# Editing an antibody against the HRDC domain of ribonuclease D

The target was the HRDC domain of ribonuclease D from *Musicola paradisiaca*.

Target sequence: KGRHLACLQKLADWRLRKARERDSAVNFIVREEHLGQVARYLPGSLGELGALGLSGPEIRYHGKTLLELVAETQTMDAAE

Starting antibody Fv, numbered sequentially along each chain: VH: EVTLKESGPALVKPTQTLTLTCTFSGFPFNIRRMAVGWIRQPPGKALEWLANISFRGREYYNPSLKNRLTISKDTSKNQVVLTMTNMDPVDTATYYCARVLDDILDVWGQGTMVTVSS VL: DIQMTQSPSSLSASVGDRVTITCLASEDIDGALAWYQQKPGKAPKLLIYAADKLESGVPSRFSGSGSGTDYTLTISSLQPEDFATYYCQQTILIPYTFGGGTKVEIK

The predicted pose of the binder on its target:
Amino acid sequence: KGRHLACLQKLADWRLRKARERDSAVNFIVREEHLGQVARYLPGSLGELGALGLSGPEIRYHGKTLLELVAETQTMDAAE
Amino acid sequence: EVTLKESGPALVKPTQTLTLTCTFSGFPFNIRRMAVGWIRQPPGKALEWLANISFRGREYYNPSLKNRLTISKDTSKNQVVLTMTNMDPVDTATYYCARVLDDILDVWGQGTMVTVSS
Amino acid sequence: DIQMTQSPSSLSASVGDRVTITCLASEDIDGALAWYQQKPGKAPKLLIYAADKLESGVPSRFSGSGSGTDYTLTISSLQPEDFATYYCQQTILIPYTFGGGTKVEIK
Repeated sequence: KGRHLACLQKLADWRLRKARERDSAVNFIVREEHLGQVARYLPGSLGELGALGLSGPEIRYHGKTLLELVAETQTMDAAE
Repeated sequence: EVTLKESGPALVKPTQTLTLTCTFSGFPFNIRRMAVGWIRQPPGKALEWLANISFRGREYYNPSLKNRLTISKDTSKNQVVLTMTNMDPVDTATYYCARVLDDILDVWGQGTMVTVSS
Repeated sequence: DIQMTQSPSSLSASVGDRVTITCLASEDIDGALAWYQQKPGKAPKLLIYAADKLESGVPSRFSGSGSGTDYTLTISSLQPEDFATYYCQQTILIPYTFGGGTKVEIK
């Protein structure tokens, strides 16, 4: 719960910053549904992002960053 | 020492279902960036990736074979099982299982040759 | 699917030669490329991952380079144990496709 919530917040903050840099809608960076799936399942590899349904462009352009953000939540204590 | 070993039948008749078991040791299957995968190689030909199953149990398949493949794991036995339906002579190949780390096949089993013929 | 085109399909070389094998991806794979060595009757062995990172235990005469769609495996001074077939594989998008292989033979 805490770890998943922390992950979602990191992903959402990152996506918003990236969208502002590109002057684009947040869904053009990574679709909202996919962001939720990443936060829910905390994937560890690019193959897992594909299994969660992320598109080729999402994985090619943002996959490594998404996995890094997920990994950052691994060092946080989960609130009970 | 990390090892993986494939087991299953050497001969399968056309239309039958192939079941292969990968038994692994020397590593805990307990981190999110890790998976076990299956790859095949027809005699004298190139390698073809078939399927992976991640530590958390998420399966993903080569789309060209998706309707014929099922991958599963039994963590208590350190095993991953691949099932392939409706075998055909063109499926004759050596089948390998391998450890996957960050999408890379870093340790391979010795392989098992499967022949599909009448 | 991302097509991986490997060249040459075979080559003959002498011990001590510098050997270069190329791998061309049909789409940008952003360095997500691995190289494997396979000897007759044996399983493939990982040599290089992430285009240019040497796997532990692999001799330093092996190196990888490239970016975008163009990648190269180099053996700086070919040794007798290096006569094998080499495969590239992209690891960015499923299906994880392999190149057709390059057989390195003794001259």

All structures and effects on binding described here were computed predictions, not measurements.

## Heavy-chain R58V

Heavy-chain R58V, in CDR-H2, was predicted to make no real difference. The long arginine had rested against target Tyr41, Ala51 and Leu52, whereas the short valine met target Glu48. One set of contacts may have offset the other. The starting design remained the baseline.

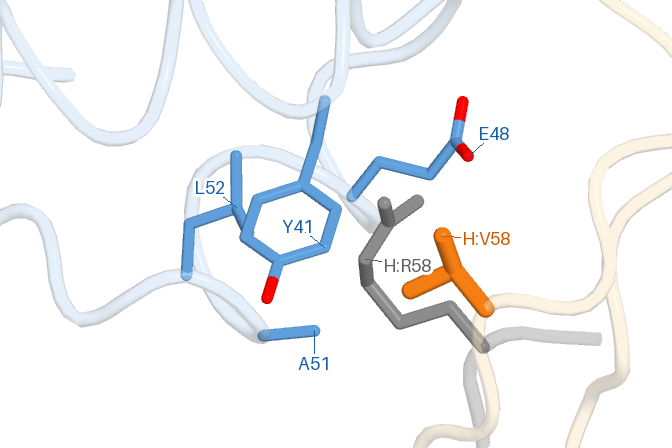
Heavy-chain R58V beside target Tyr41, Glu48, Ala51 and Leu52, with the old side chain gray, the new one orange and the target blue. The close-ups each come from a single predicted structure, whose polar contacts are dashed; the text counts only contacts that most of the models share.

## Heavy-chain S54R and light-chain I92W

Combining heavy-chain S54R in CDR-H2 with light-chain I92W in CDR-L3 was expected to hurt badly. The serine had hydrogen-bonded to target Glu48, and the isoleucine had leaned on target Arg60. The mutant could not be placed reliably on the target and was dropped. Either larger side chain may have crowded the interface.

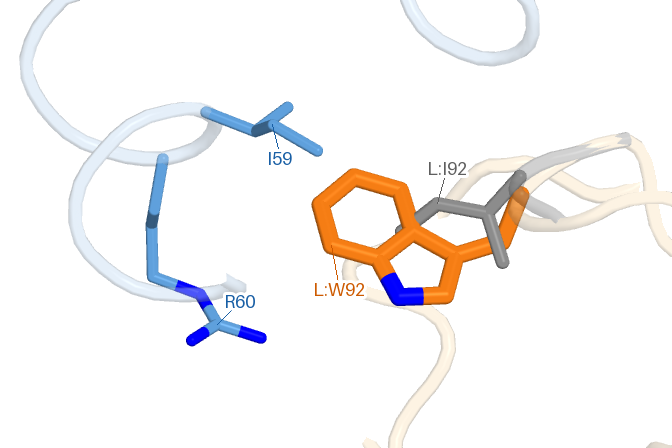
Light-chain I92W near target Ile59 and Arg60, with the old binder overlaid on the new placement.

## Light-chain L93M and I94M

With light-chain L93M and I94M, both in CDR-L3, the modelled interaction got much stronger. Light-chain Met93 kept the leucine's contact with target Ile59 and exchanged target Gly56 for Gly50. Light-chain Ile94 had made no steady contact, but Met94 lay against target Gly47, Glu48 and Ala51, its backbone hydrogen-bonded to that of Gly47.

Glycine and alanine leave a helix surface exposed, and flexible, unbranched methionine may have settled onto it more easily. Neither edit was tested alone, and both entered the baseline.

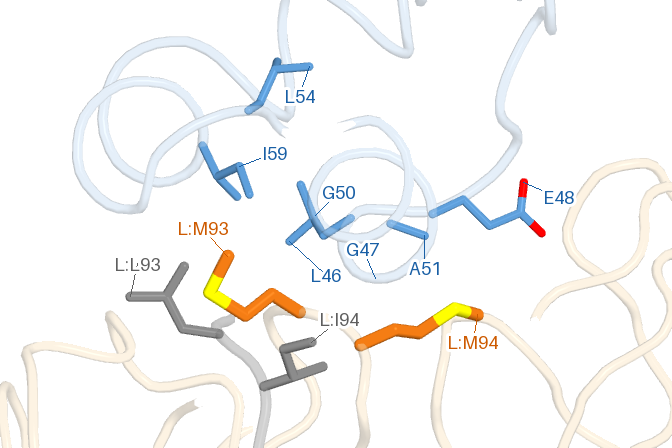
Light-chain L93M and I94M with target Gly47, Glu48, Gly50, Ala51 and Ile59.

## Heavy-chain P28L and light-chain A32N

Heavy-chain P28L in CDR-H1 and light-chain A32N in CDR-L1 were together predicted to be harmless, but no help. Neither proline nor leucine made steady target contact, and the asparagine only grazed target Leu46. Such peripheral positions may explain the indifference, and the baseline stayed as it was.

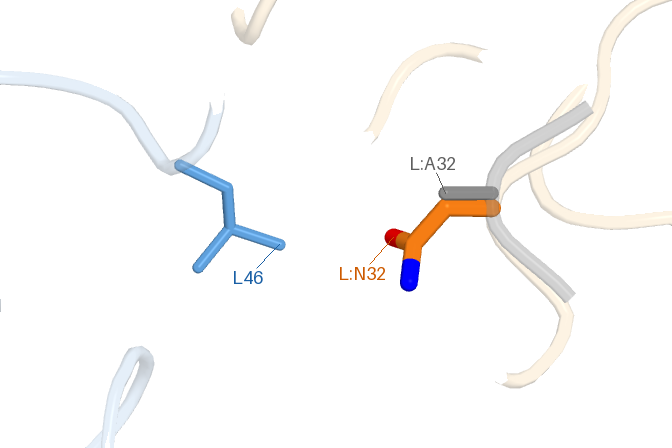
Light-chain A32N beside target Leu46.

## Light-chain I92L

Light-chain I92L was expected to leave affinity about the same. Leucine kept the backbone hydrogen bond to target Gly47 and the contact with Ile59, and also reached target Arg60. Moving the side chain's branch point apparently changed too little to matter, and the edit was set aside.

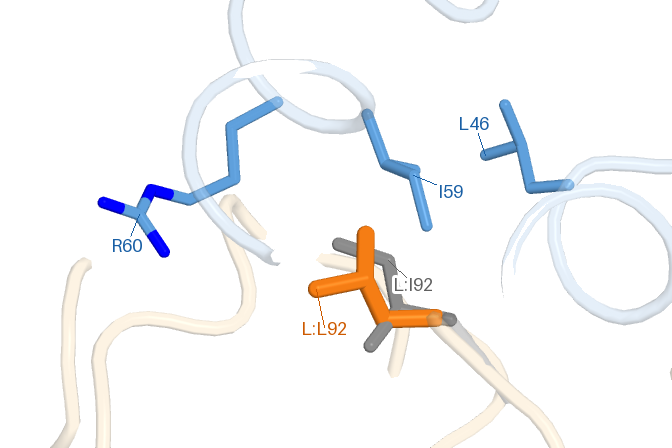
Light-chain I92L among target Leu46, Ile59 and Arg60.

## Heavy-chain R32Y and light-chain D28E

The predicted effect of heavy-chain R32Y in CDR-H1 with light-chain D28E in CDR-L1 was negative. The arginine had touched target Ala71 and Gln74. Tyrosine hydrogen-bonded to the backbone of target Pro43 and lay against it, Gly44, Val70 and Gln74. However, the longer glutamate lost the aspartate's salt bridge to target Arg60, and light-chain Ile92 lost its backbone bond to target Gly47. Those losses may have outweighed the added packing. Neither edit was kept.

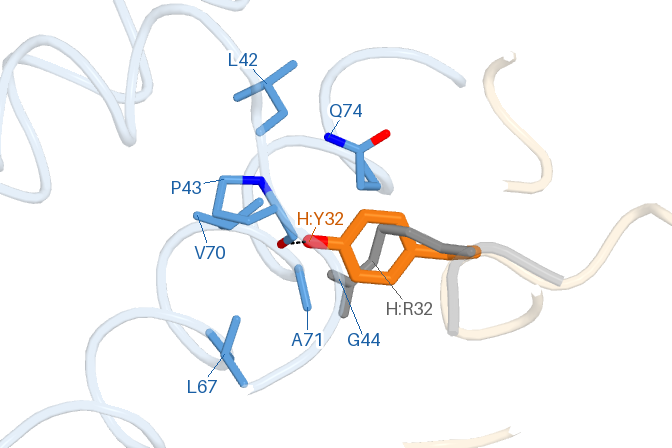
Heavy-chain R32Y with target Pro43, Gly44, Val70, Ala71 and Gln74.

## Heavy-chain Y60E and D103N

Heavy-chain Y60E in CDR-H2 and D103N in CDR-H3 were expected to reduce affinity sharply. The tyrosine had covered target Glu48 and Ala51 and hydrogen-bonded to Glu48. The aspartate had hydrogen-bonded to target Ser45 and the backbone of Leu46 and Gly47, at the start of a helix, where exposed amide groups favor a negative charge.

The mutant had no dependable placement and was discarded. Putting an acid beside target Glu48 and removing the charge at the helix end were both plausible causes.

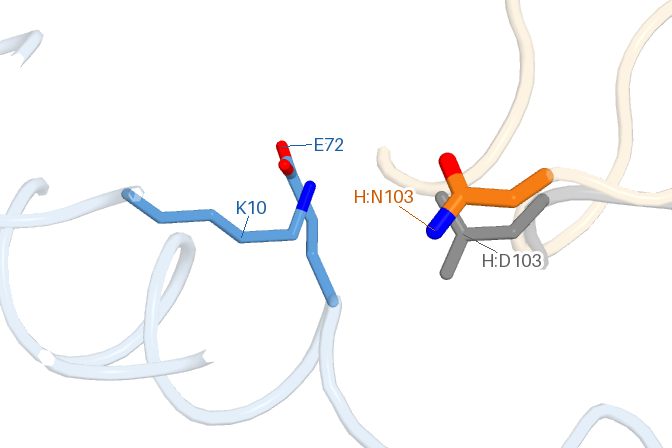
Heavy-chain D103N with target Lys10 and Glu72, the old binder overlaid on the new placement.

## Heavy-chain Y60L

On its own, heavy-chain Y60L was predicted to be very harmful. Leucine offered neither the hydroxyl that had bonded to target Glu48 nor the flat ring that had covered Glu48 and Ala51, and the complex became too uncertain to read. Hydrophobicity alone seemed insufficient here, so the baseline kept tyrosine.

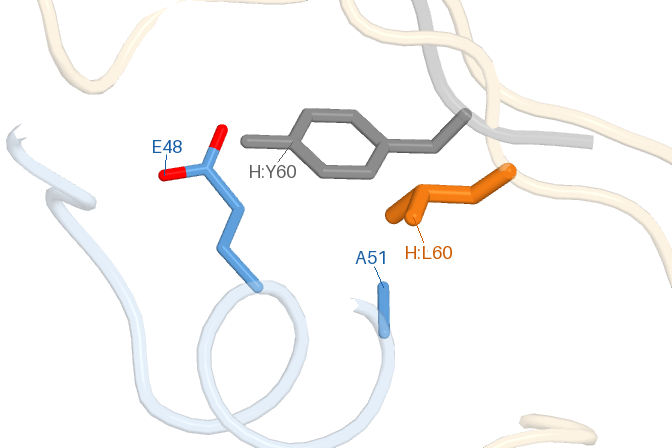
Heavy-chain Y60L beside target Glu48 and Ala51.

## Heavy-chain Y60F

The modelled interaction got weaker with heavy-chain Y60F. The ring still sat on target Glu48 and Ala51, but the hydrogen bond to Glu48 vanished, as did the backbone bond between light-chain Ile92 and target Gly47. The milder loss than with leucine suggested that the ring did much of the work. The baseline was unchanged.

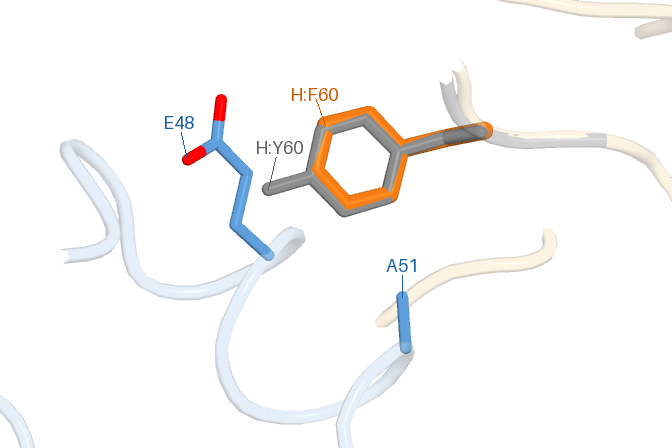
Heavy-chain Y60F beside target Glu48 and Ala51.

## Heavy-chain D102N and light-chain I92L

Heavy-chain D102N in CDR-H3, paired with light-chain I92L, was expected to help slightly. The aspartate had brushed target Gly44 and Ser45, while asparagine brushed only Gly44. The leucine again added contact with target Arg60. Since I92L alone had been neutral, the gain probably came from D102N or the combination, though the contacts did not explain it. Both edits were carried forward.

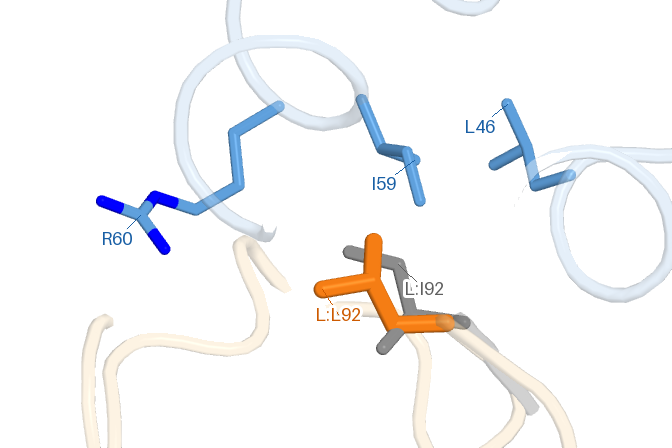
Light-chain I92L with target Leu46, Ile59 and Arg60.

## Heavy-chain R56S and light-chain L92T

For heavy-chain R56S in CDR-H2 with light-chain L92T, the predicted effect was strongly negative. Serine removed a positive charge near target Arg3 but made no steady contact. Threonine only skimmed target Leu46, Gly47 and Ile59, giving up the leucine's packing and its backbone bond to Gly47. Light-chain Met93 also lost target Ile59, and light-chain Met94 lost its own bond to target Gly47.

The smaller, polar threonine may have loosened CDR-L3 as a whole, although the serine could have contributed. Both edits were dropped.

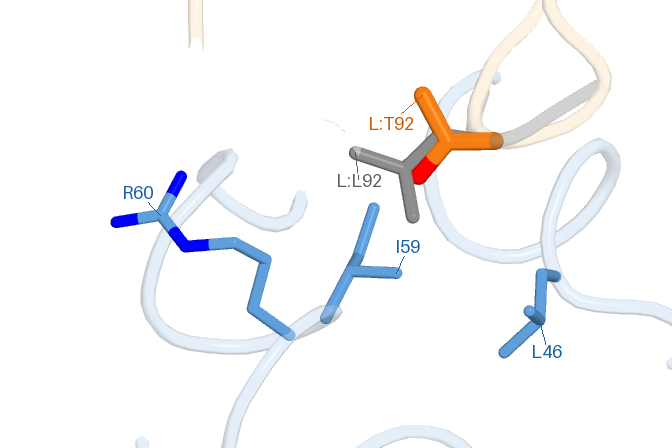
Light-chain L92T near target Leu46, Ile59 and Arg60.

## Heavy-chain R58N and Y60F

Together, heavy-chain R58N and Y60F were expected to enhance affinity a little. Where arginine had simply touched target Tyr41, asparagine hydrogen-bonded to its backbone. Phenylalanine again covered target Glu48 and Ala51 without the hydroxyl's bond. Y60F alone had been unfavorable in an earlier baseline, so the asparagine may have compensated. The pair joined the baseline.

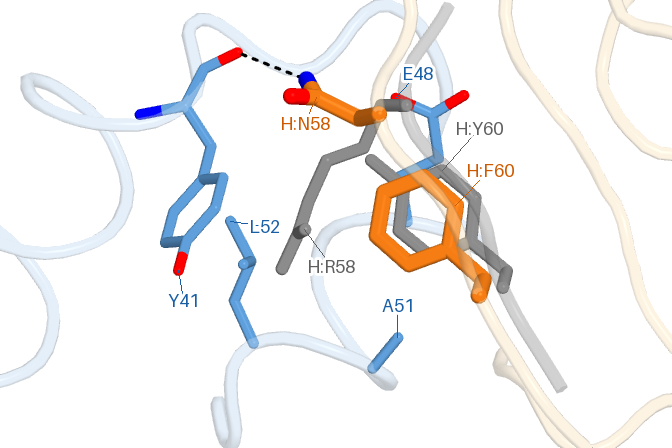
Heavy-chain R58N and Y60F with target Tyr41, Glu48, Ala51 and Leu52.

## Heavy-chain S54Y and D103L

The mutant carrying heavy-chain S54Y and D103L had a far weaker modelled interaction. The serine had been just within reach of target Glu48, and the aspartate had bonded to target Ser45, Leu46 and Gly47. No trustworthy arrangement emerged. A leucine side chain cannot accept those hydrogen bonds, and tyrosine may have been too bulky. Neither edit was retained.

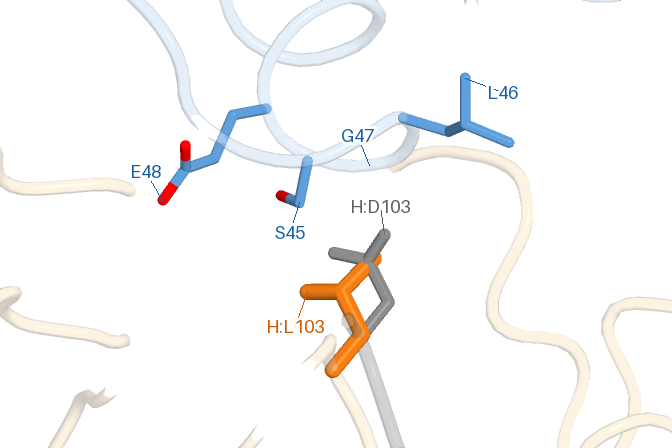
Heavy-chain D103L beside target Ser45, Leu46, Gly47 and Glu48.

## Heavy-chain D103H and light-chain D30S

Heavy-chain D103H with light-chain D30S, in CDR-L1, was predicted to be severely harmful. The first edit removed the acid at the target's helix end, and the second removed one lying against target Arg60. Either loss of negative charge could have mattered, but the mutant's position was too uncertain to show new contacts. The baseline stood.

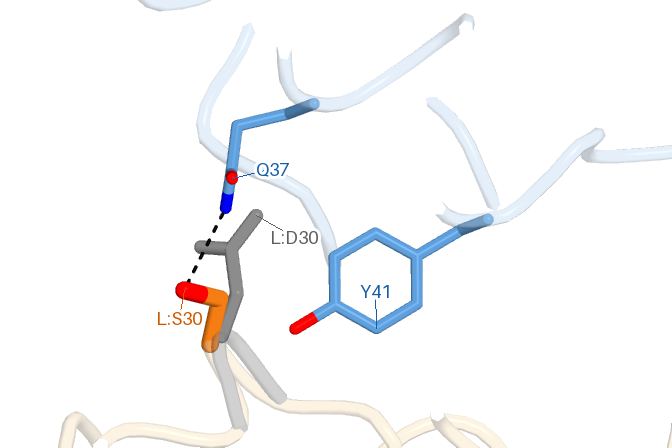
Light-chain D30S with target Gln37 and Tyr41, the old binder overlaid on the new placement.

## Heavy-chain D103I and light-chain M94L

Heavy-chain D103I plus light-chain M94L was expected to hurt greatly. Isoleucine could not reproduce the aspartate's hydrogen bonds, and branched leucine may have fitted target Gly47, Glu48 and Ala51 less well than methionine. This mutant also lacked a reliable placement and was rejected. Every mutant that replaced heavy-chain Asp103 had fared this way, which implicated that residue without isolating it.

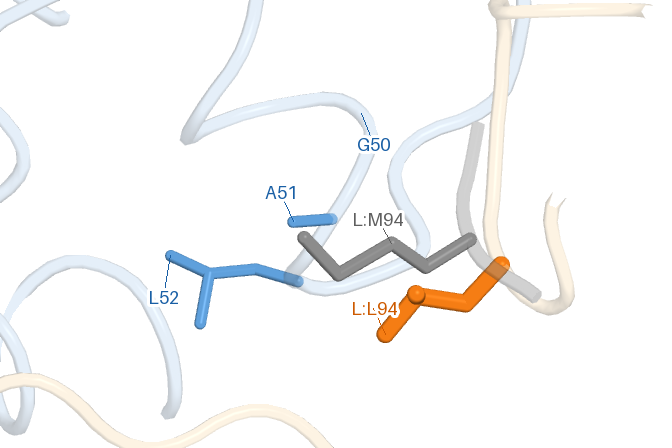
Light-chain M94L near target Gly50, Ala51 and Leu52, with the old binder overlaid on the new placement.

## Light-chain A32N

Made alone, light-chain A32N had a slightly positive predicted effect. Alanine had made no steady contact, and asparagine came only lightly against target Leu46. Elsewhere, heavy-chain Arg56 gained a hydrogen bond to target Gln74. The local contacts explained little, and the same edit had been neutral alongside heavy-chain P28L, so the benefit may have depended on context. It was kept.

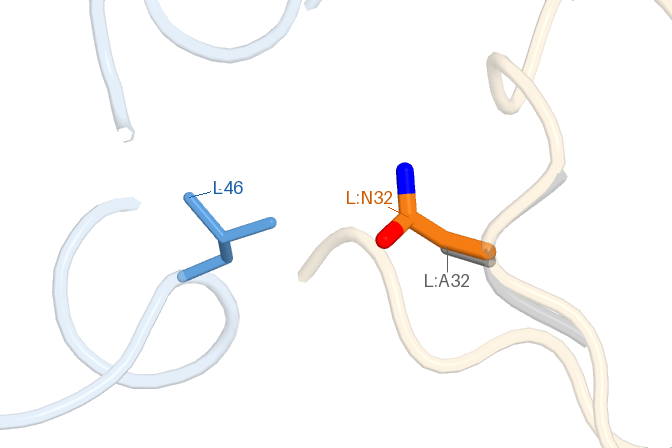
Light-chain A32N next to target Leu46.

## The final design and what the predictions favored

The best design carried heavy-chain R58N, Y60F and D102N with light-chain A32N, I92L, L93M and I94M. Its interface was predicted with confidence, and its modelled interaction was much stronger than at the start.

Final sequence: VH: EVTLKESGPALVKPTQTLTLTCTFSGFPFNIRRMAVGWIRQPPGKALEWLANISFRGNEFYNPSLKNRLTISKDTSKNQVVLTMTNMDPVDTATYYCARVLNDILDVWGQGTMVTVSS VL: DIQMTQSPSSLSASVGDRVTITCLASEDIDGNLAWYQQKPGKAPKLLIYAADKLESGVPSRFSGSGSGTDYTLTISSLQPEDFATYYCQQTLMMPYTFGGGTKVEIK

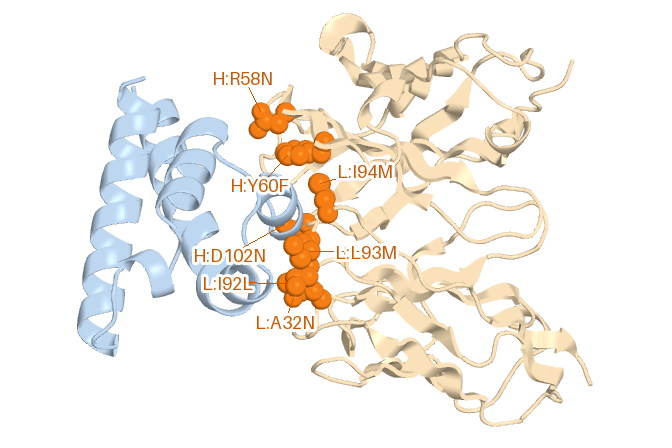
The final complex, with the target pale blue, the binder pale orange and side chains that differ from the start as orange spheres.

The predictions favored a binder that gripped the start of the target helix at Leu46 and Gly47, using a small acid at heavy-chain 103 and backbone hydrogen bonds from light-chain 92 and 94. Hydrophobic side chains suited that stretch of CDR-L3: leucine or isoleucine at 92, and the methionine pair at 93 and 94, which gave the largest gain.

They also favored an aromatic ring at heavy-chain 60 over target Glu48 and Ala51, either tyrosine or phenylalanine accompanied by heavy-chain Asn58. Light-chain Glu27, Asp28 and Asp30 supplied an acidic patch around target Arg60.

The clearest thing to avoid was losing the ring at heavy-chain 60. On evidence from paired edits only, the predictions also argued against replacing heavy-chain Asp103, enlarging heavy-chain Ser54, putting tryptophan or threonine at light-chain 92, or disturbing the acids around target Arg60.